The starting design was a 92-residue helical minibinder set against an Enterococcus PTS sugar transporter subunit IIA.

Target sequence: MTLFRKDGIFLIEDEHVKTSQEVFEIIGEKLISLGIVGDEFIEAIKERESKYPTGLETQPFAIAIPHTEVDCVNESCLIFVKSKTPIEFFEMVNNDKILEVNYLFFIIIKDREKQVSVIQDILEIATNEAKMVAINEAEDVNQIYEIIIG

Starting binder: SKEKKKQIKKLEELLKELPNTEHVDAILTPVFVFMDLNGLAKEYAEADDKYFKEVDEAKKEAGDDEEKLEKLIKKANKKNAKTLMKLLKKLQ

A model of the two together, with the target as the first chain:
Amino acid sequence: MTLFRKDGIFLIEDEHVKTSQEVFEIIGEKLISLGIVGDEFIEAIKERESKYPTGLETQPFAIAIPHTEVDCVNESCLIFVKSKTPIEFFEMVNNDKILEVNYLFFIIIKDREKQVSVIQDILEIATNEAKMVAINEAEDVNQIYEIIIG
Amino acid sequence: SKEKKKQIKKLEELLKELPNTEHVDAILTPVFVFMDLNGLAKEYAEADDKYFKEVDEAKKEAGDDEEKLEKLIKKANKKNAKTLMKLLKKLQ
């Protein structure tokens, strides 16, 4: 069973959203509203990303895997975001390299021991060219969800 | 390649910080991702399992003694860092 949620697939179509900080505010408010995380999530994930970037230069497209240590996680899940225009993320190994990222996988987990398997699930999707091309072409969240779980 | 060797060097620098950090997962995530993309996911998982077992044993041994727990966790982190650096060298 996957940790991806159908109600955890989001589209950002506002072309004025350009920074990871802006995305964290938009998506963080949605996750708080859904009861998935507590109020401290937005500040925590902003701080964590600034110190430990999560951009990955995968093929066919770069991704980000934002995450933080939050004690108020109510249910472990993976959240997917597709942005119409690229979002700037720093690369996680070469922290001075800026990546243009349209696909974000938020890791929301309670159990640190499961983080490895969660990242493997994400990378299996992110490096699957057929899936990523289909996600790039998809027009709605239901299409994206079906591609991710298929 | 030159890029891969540069990445390994930076990952080794991160691993040297592992014993002294409160943000263990922030150090370990890029190491795992790099190893997984280069075919060493199983080896990482074995090291990670040993690490978590040592952390669990440290908690049981220290009990309520926070100073003892900190020392034992630092030792576990140092041991894990050495294992992971050895695995990274296999990719050079």

The binder's first helix lay against target V93 and N94. Its second ran from target R48 and Y52 past M92 and L56 to the helix bearing V116, I119 and L123, while its third reached target R112 and E113. All structures here were computed, so every effect on binding is a prediction rather than a measurement. Each mutant was compared with the template, the best design up to that point.

The first mutant swapped H to N at position 23, beside target Y52, and A to S at position 41, which grazed target Q120. The pair was expected to strengthen the complex and became the template. N23 added a hydrogen bond to target E69, a plausible source of the gain, and binder D25 formed hydrogen bonds to target H67 and Q115.

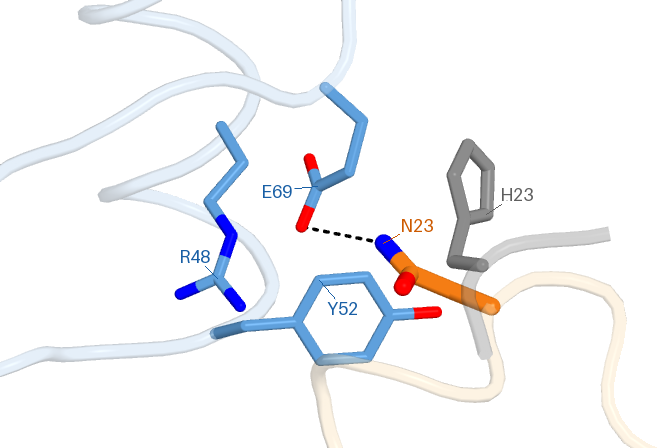
H to N at position 23 near target R48, Y52 and E69, with the old side chain gray, the new one orange and target residues blue. Here and below, any dashes link polar atoms that lie close in one sampled model; some don't hold up in repeat predictions, and the text doesn't count them.

Next came D to N at position 36, which touched target L123 and hydrogen-bonded to Q120, and S to I at position 41. Predicted binding stayed about as tight, and the template stood. N36 lost the hydrogen bond, suggesting it was dispensable.

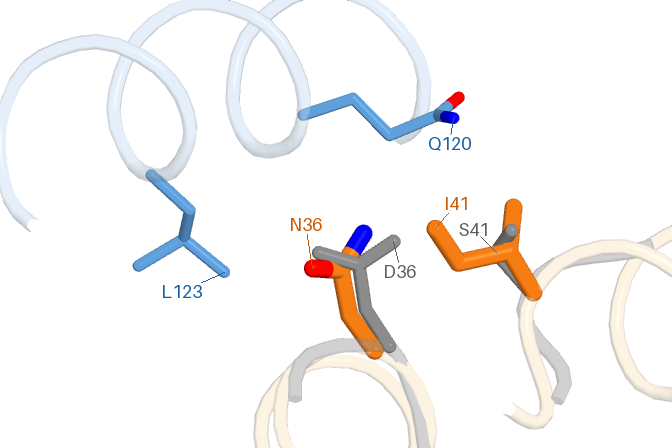
D to N at position 36 and S to I at position 41, with target Q120 and L123.

Another mutant combined L to V at position 28, which had no lasting target contact, with D to E at position 36. It was predicted to keep the template's affinity and was not adopted. The longer acid reached the same target residues, Q120 and L123.

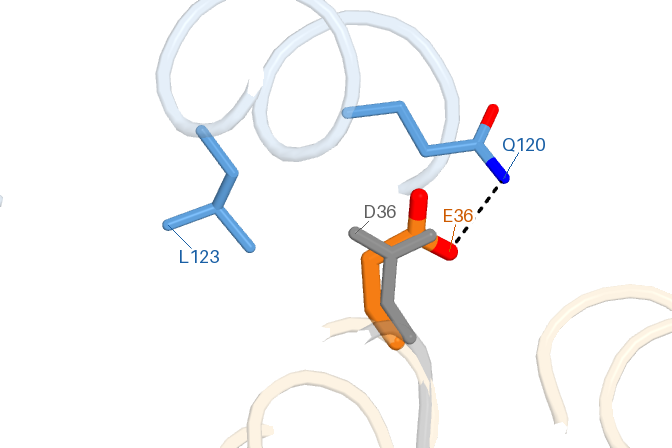
D to E at position 36, with target Q120 and L123.

N to Y at position 23, the partner of target E69, came with F to V at position 32, which rested on target V116, I119 and Q120. This form performed worse in the prediction. Y23 met target K51 and Y52 but gave up the E69 hydrogen bond, while the small V32 probably covered the target helix less well.

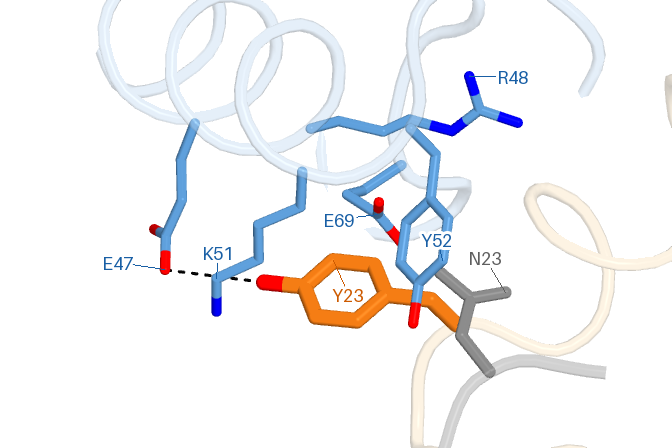
N to Y at position 23, with target K51, Y52 and E69.

A to M at position 26, against target Y52, was paired with Y to F at position 44, which brushed target V116. The swaps were expected to weaken the complex. Both kept their partners, but binder D25 lost touch with target H67 and E69, perhaps because methionine crowded it.

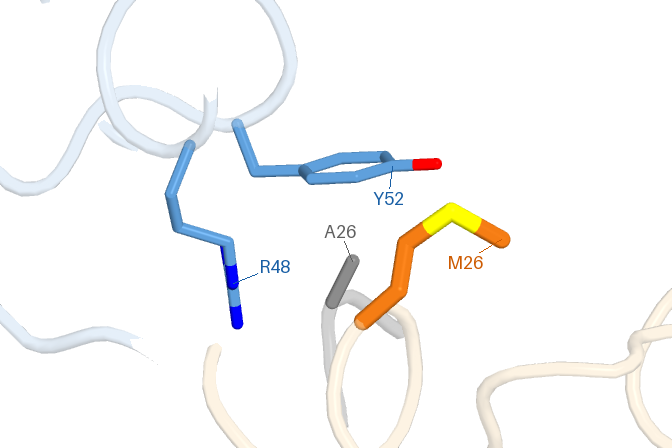
A to M at position 26, with target R48 and Y52.

Then came K to M at position 10, on target V93, and D to S at position 36, by target Q120 and L123. Modelled binding was about as tight as before, so the template stayed. M10 touched target V93 and N94, while S36 only skimmed its neighbours, again suggesting a tolerant position.

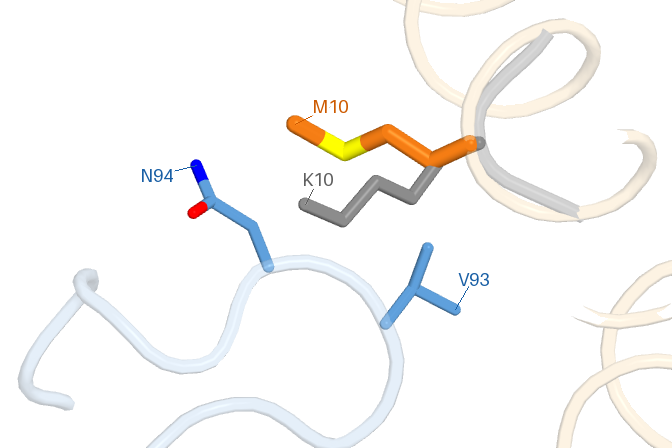
K to M at position 10, with target V93 and N94.

F to W at position 32, on the target's V116 helix, accompanied L to V at position 37, on target L123. The variant was predicted to lose much affinity. W32 spread to L123, V37 lost contact, and binder D25 parted from target R48, H67 and E69. The bulky ring may have unseated the binder's helix.

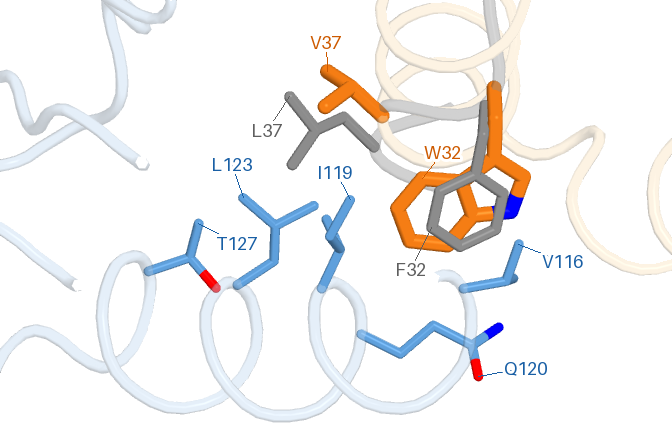
F to W at position 32 and L to V at position 37, with target V116, I119, Q120 and L123.

The following mutant carried F to Y at position 32, on that same patch, and L to A at position 69, which made no steady target contact. It performed better in the prediction and became the template. Y32 retained only target V116, but binder L37 reached target T58, Y44 met Q120, and S41 made a backbone hydrogen bond with Q120. This resettling may have outweighed D25's lost links to target R48 and H67, though neither swap was tested alone.

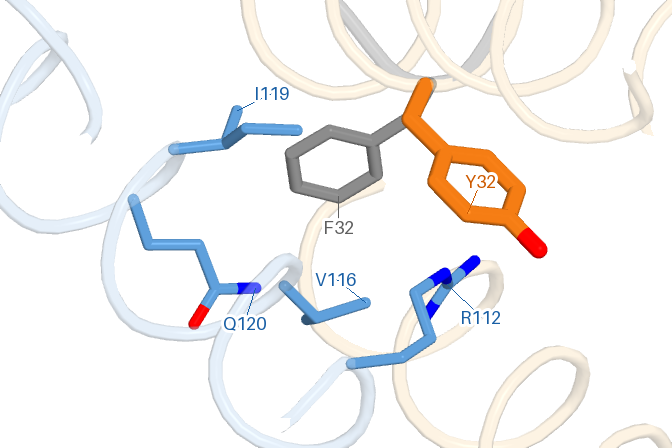
F to Y at position 32, with target V116, I119 and Q120.

E to Y at position 3, which grazed target N94, joined K to P at position 10, which now touched V93 and hydrogen-bonded to N94. The pair was expected to weaken the complex greatly. Y3 found no partner and P10 lost the hydrogen bond. Proline lacks a backbone NH and likely disrupted the first helix.

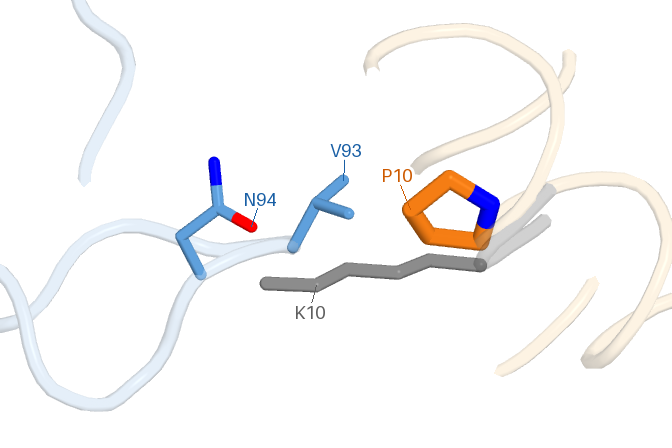
K to P at position 10, with target V93 and N94.

Q to K at position 7, lightly touching target V93 and N94, came with F to M at position 52, on target R112. Following these swaps, the binder was predicted to bind more tightly, and it became the template. K7 lay against V93 and formed a salt bridge with target E91, a likely benefit of its long, positive side chain. M52 kept the R112 contact.

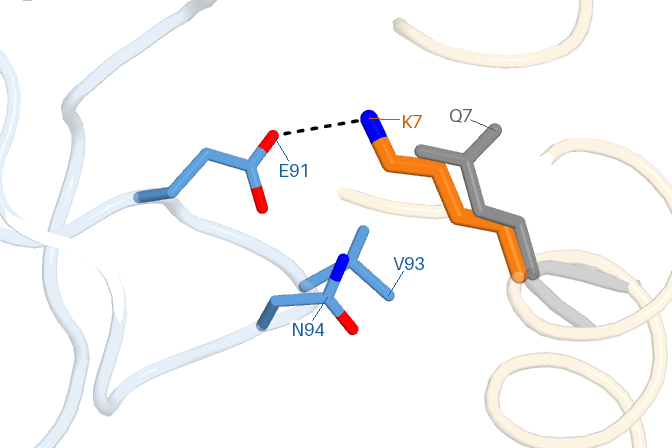
Q to K at position 7, with target E91, V93 and N94.

L to Q at position 37, against target T58 and L123, was combined with D to G at position 56, near the like-charged target E113. The variant lost predicted affinity. Q37 left L123 and only brushed target L56, E57 and T58. Losing hydrophobic contact, or placing flexible glycine in a helix, may have cost more than removing the repulsion saved.

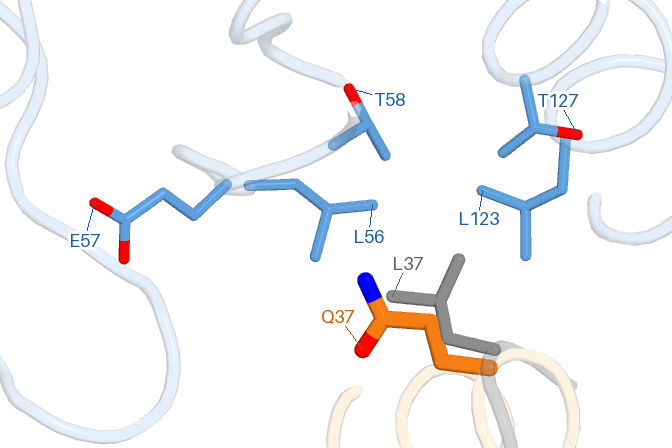
L to Q at position 37, with target L56, E57, T58 and L123.

K to E at position 10, the partner of target V93 and N94, accompanied P to Q at position 30, on target M92. This form performed far worse in the prediction. Q30 still touched M92, but E10 lost N94 and scarcely reached V93. An acid may be ill suited to a loop that carries target E91.

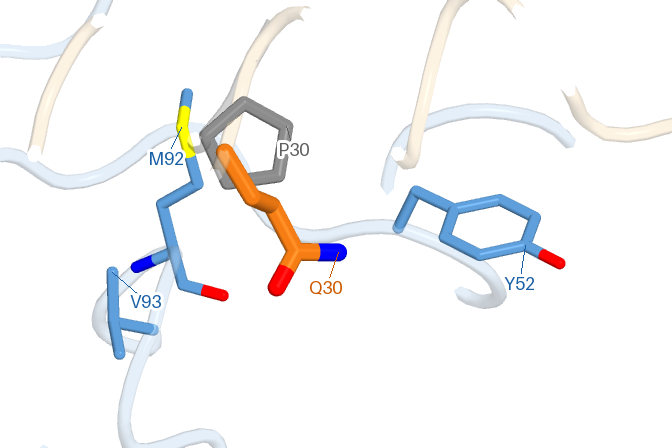
P to Q at position 30, with target Y52, M92 and V93.

Next were D to E at position 25, salt-bridged to target R112, and M to F at position 52, also on R112. The swaps were expected to weaken the complex. E25 bridged to target R48 and hydrogen-bonded to H67 and Q115, while F52 moved to target E113. Both had left R112, which may have mattered more than the new bonds.

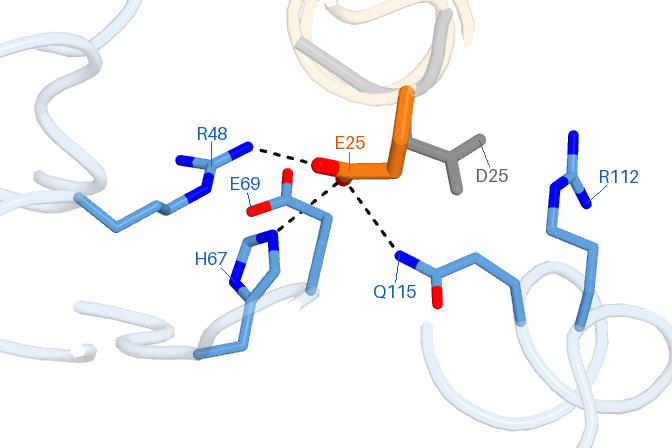
D to E at position 25, with target R48, H67, R112 and Q115.

K to H at position 7 and K to Y at position 10 replaced the partners of target E91 and N94. Predicted binding became much less tight. Both rings touched target V93, but the salt bridge and hydrogen bond vanished, suggesting that contact with V93 alone was not enough.

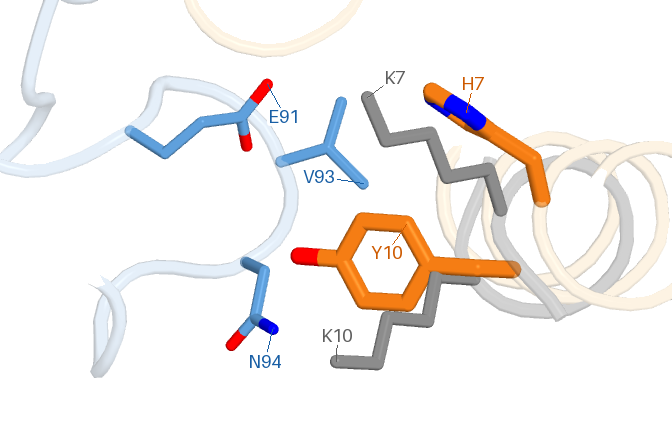
K to H at position 7 and K to Y at position 10, with target E91, V93 and N94.

K to P at position 7, by target E91 and V93, came with L to F at position 28, which grazed target R112. The variant was predicted to lose much affinity. The binder shifted, putting P7 against target E113 and V116 and leaving F28 without a partner. Proline probably distorted the helix as well as removing the salt bridge.

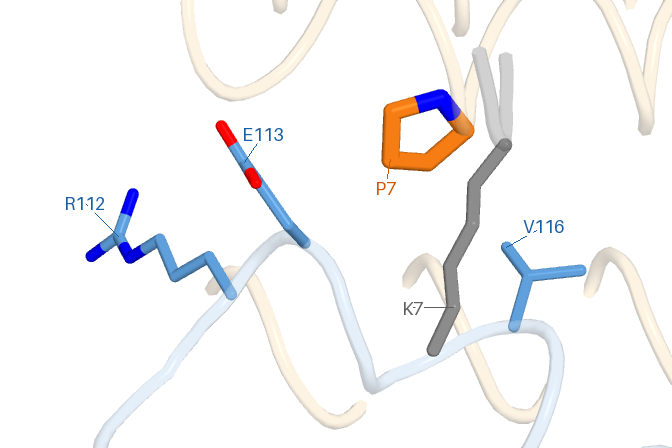
K to P at position 7, with the old binder laid onto the new pose near target R112, E113 and V116.

N to A at position 23, bonded to target E69, joined M to V at position 52, on target R112. This form performed worse in the prediction. A23 touched target Y52 but could not supply the hydrogen bond, and V52 traded R112 for E113. Either loss could explain the decline.

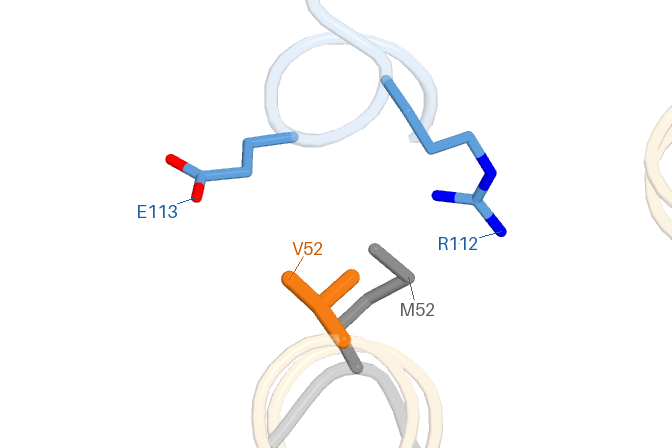
M to V at position 52, with target R112 and E113.

P to Y at position 30, on target M92, was paired with M to Y at position 52, on target R112. The pair was expected to weaken the complex. Y30 made broad contact and hydrogen-bonded to target N95 and the P53 backbone, but the binder's new Y52 moved to target E113, and binder T29, L37 and S41 lost contacts. The large rings may have displaced their neighbours.

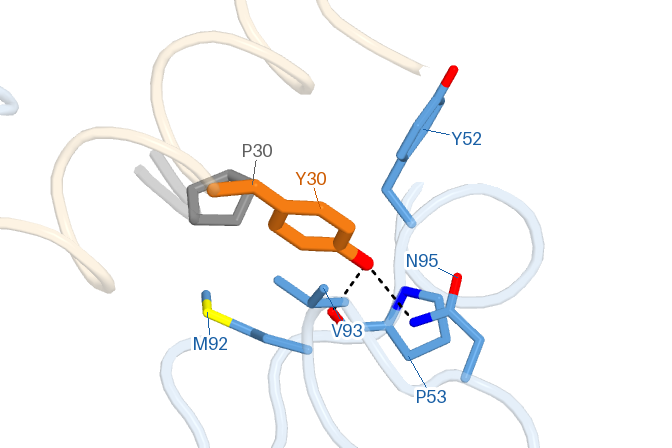
P to Y at position 30, with target Y52, P53, M92, V93 and N95.

The best design was therefore the template carrying K7, N23, Y32, S41, M52 and A69. Its interface was confidently modelled, and it was predicted to bind far better than the start.

Final binder: SKEKKKKIKKLEELLKELPNTENVDAILTPVYVFMDLNGLSKEYAEADDKYMKEVDEAKKEAGDDEEKAEKLIKKANKKNAKTLMKLLKKLQ

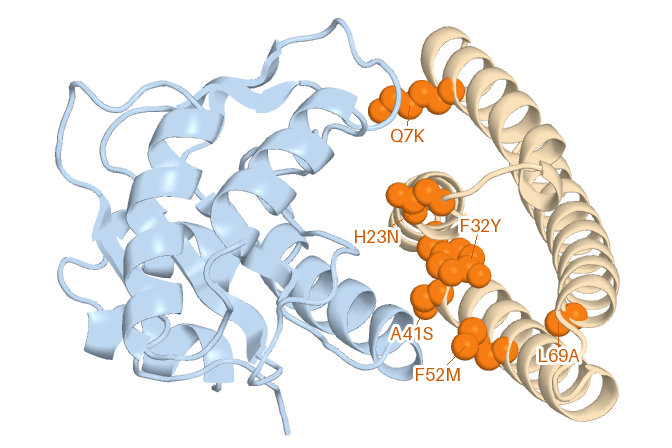
The final complex, with the target pale blue, the binder pale orange and changed side chains as orange spheres.

Because swaps came in pairs, the preferences at single positions remained inferences. The predictions favored lysines at binder positions 7 and 10, lying over target V93 and reaching E91 and N94. They favored a small hydrogen-bond donor at 23 for target E69, and aspartate at 25 with flexible methionine at 52 for target R112. Along the second helix, they favored compact A26 and P30 against target Y52 and M92, tyrosine at 32 on V116, and hydrophobic leucine at 37 on T58 and L123. Position 36 tolerated several polar side chains. They disfavored proline in the first helix, an acid at 10, tryptophan or valine at 32, and larger residues at 26 or 30, even when these added contacts.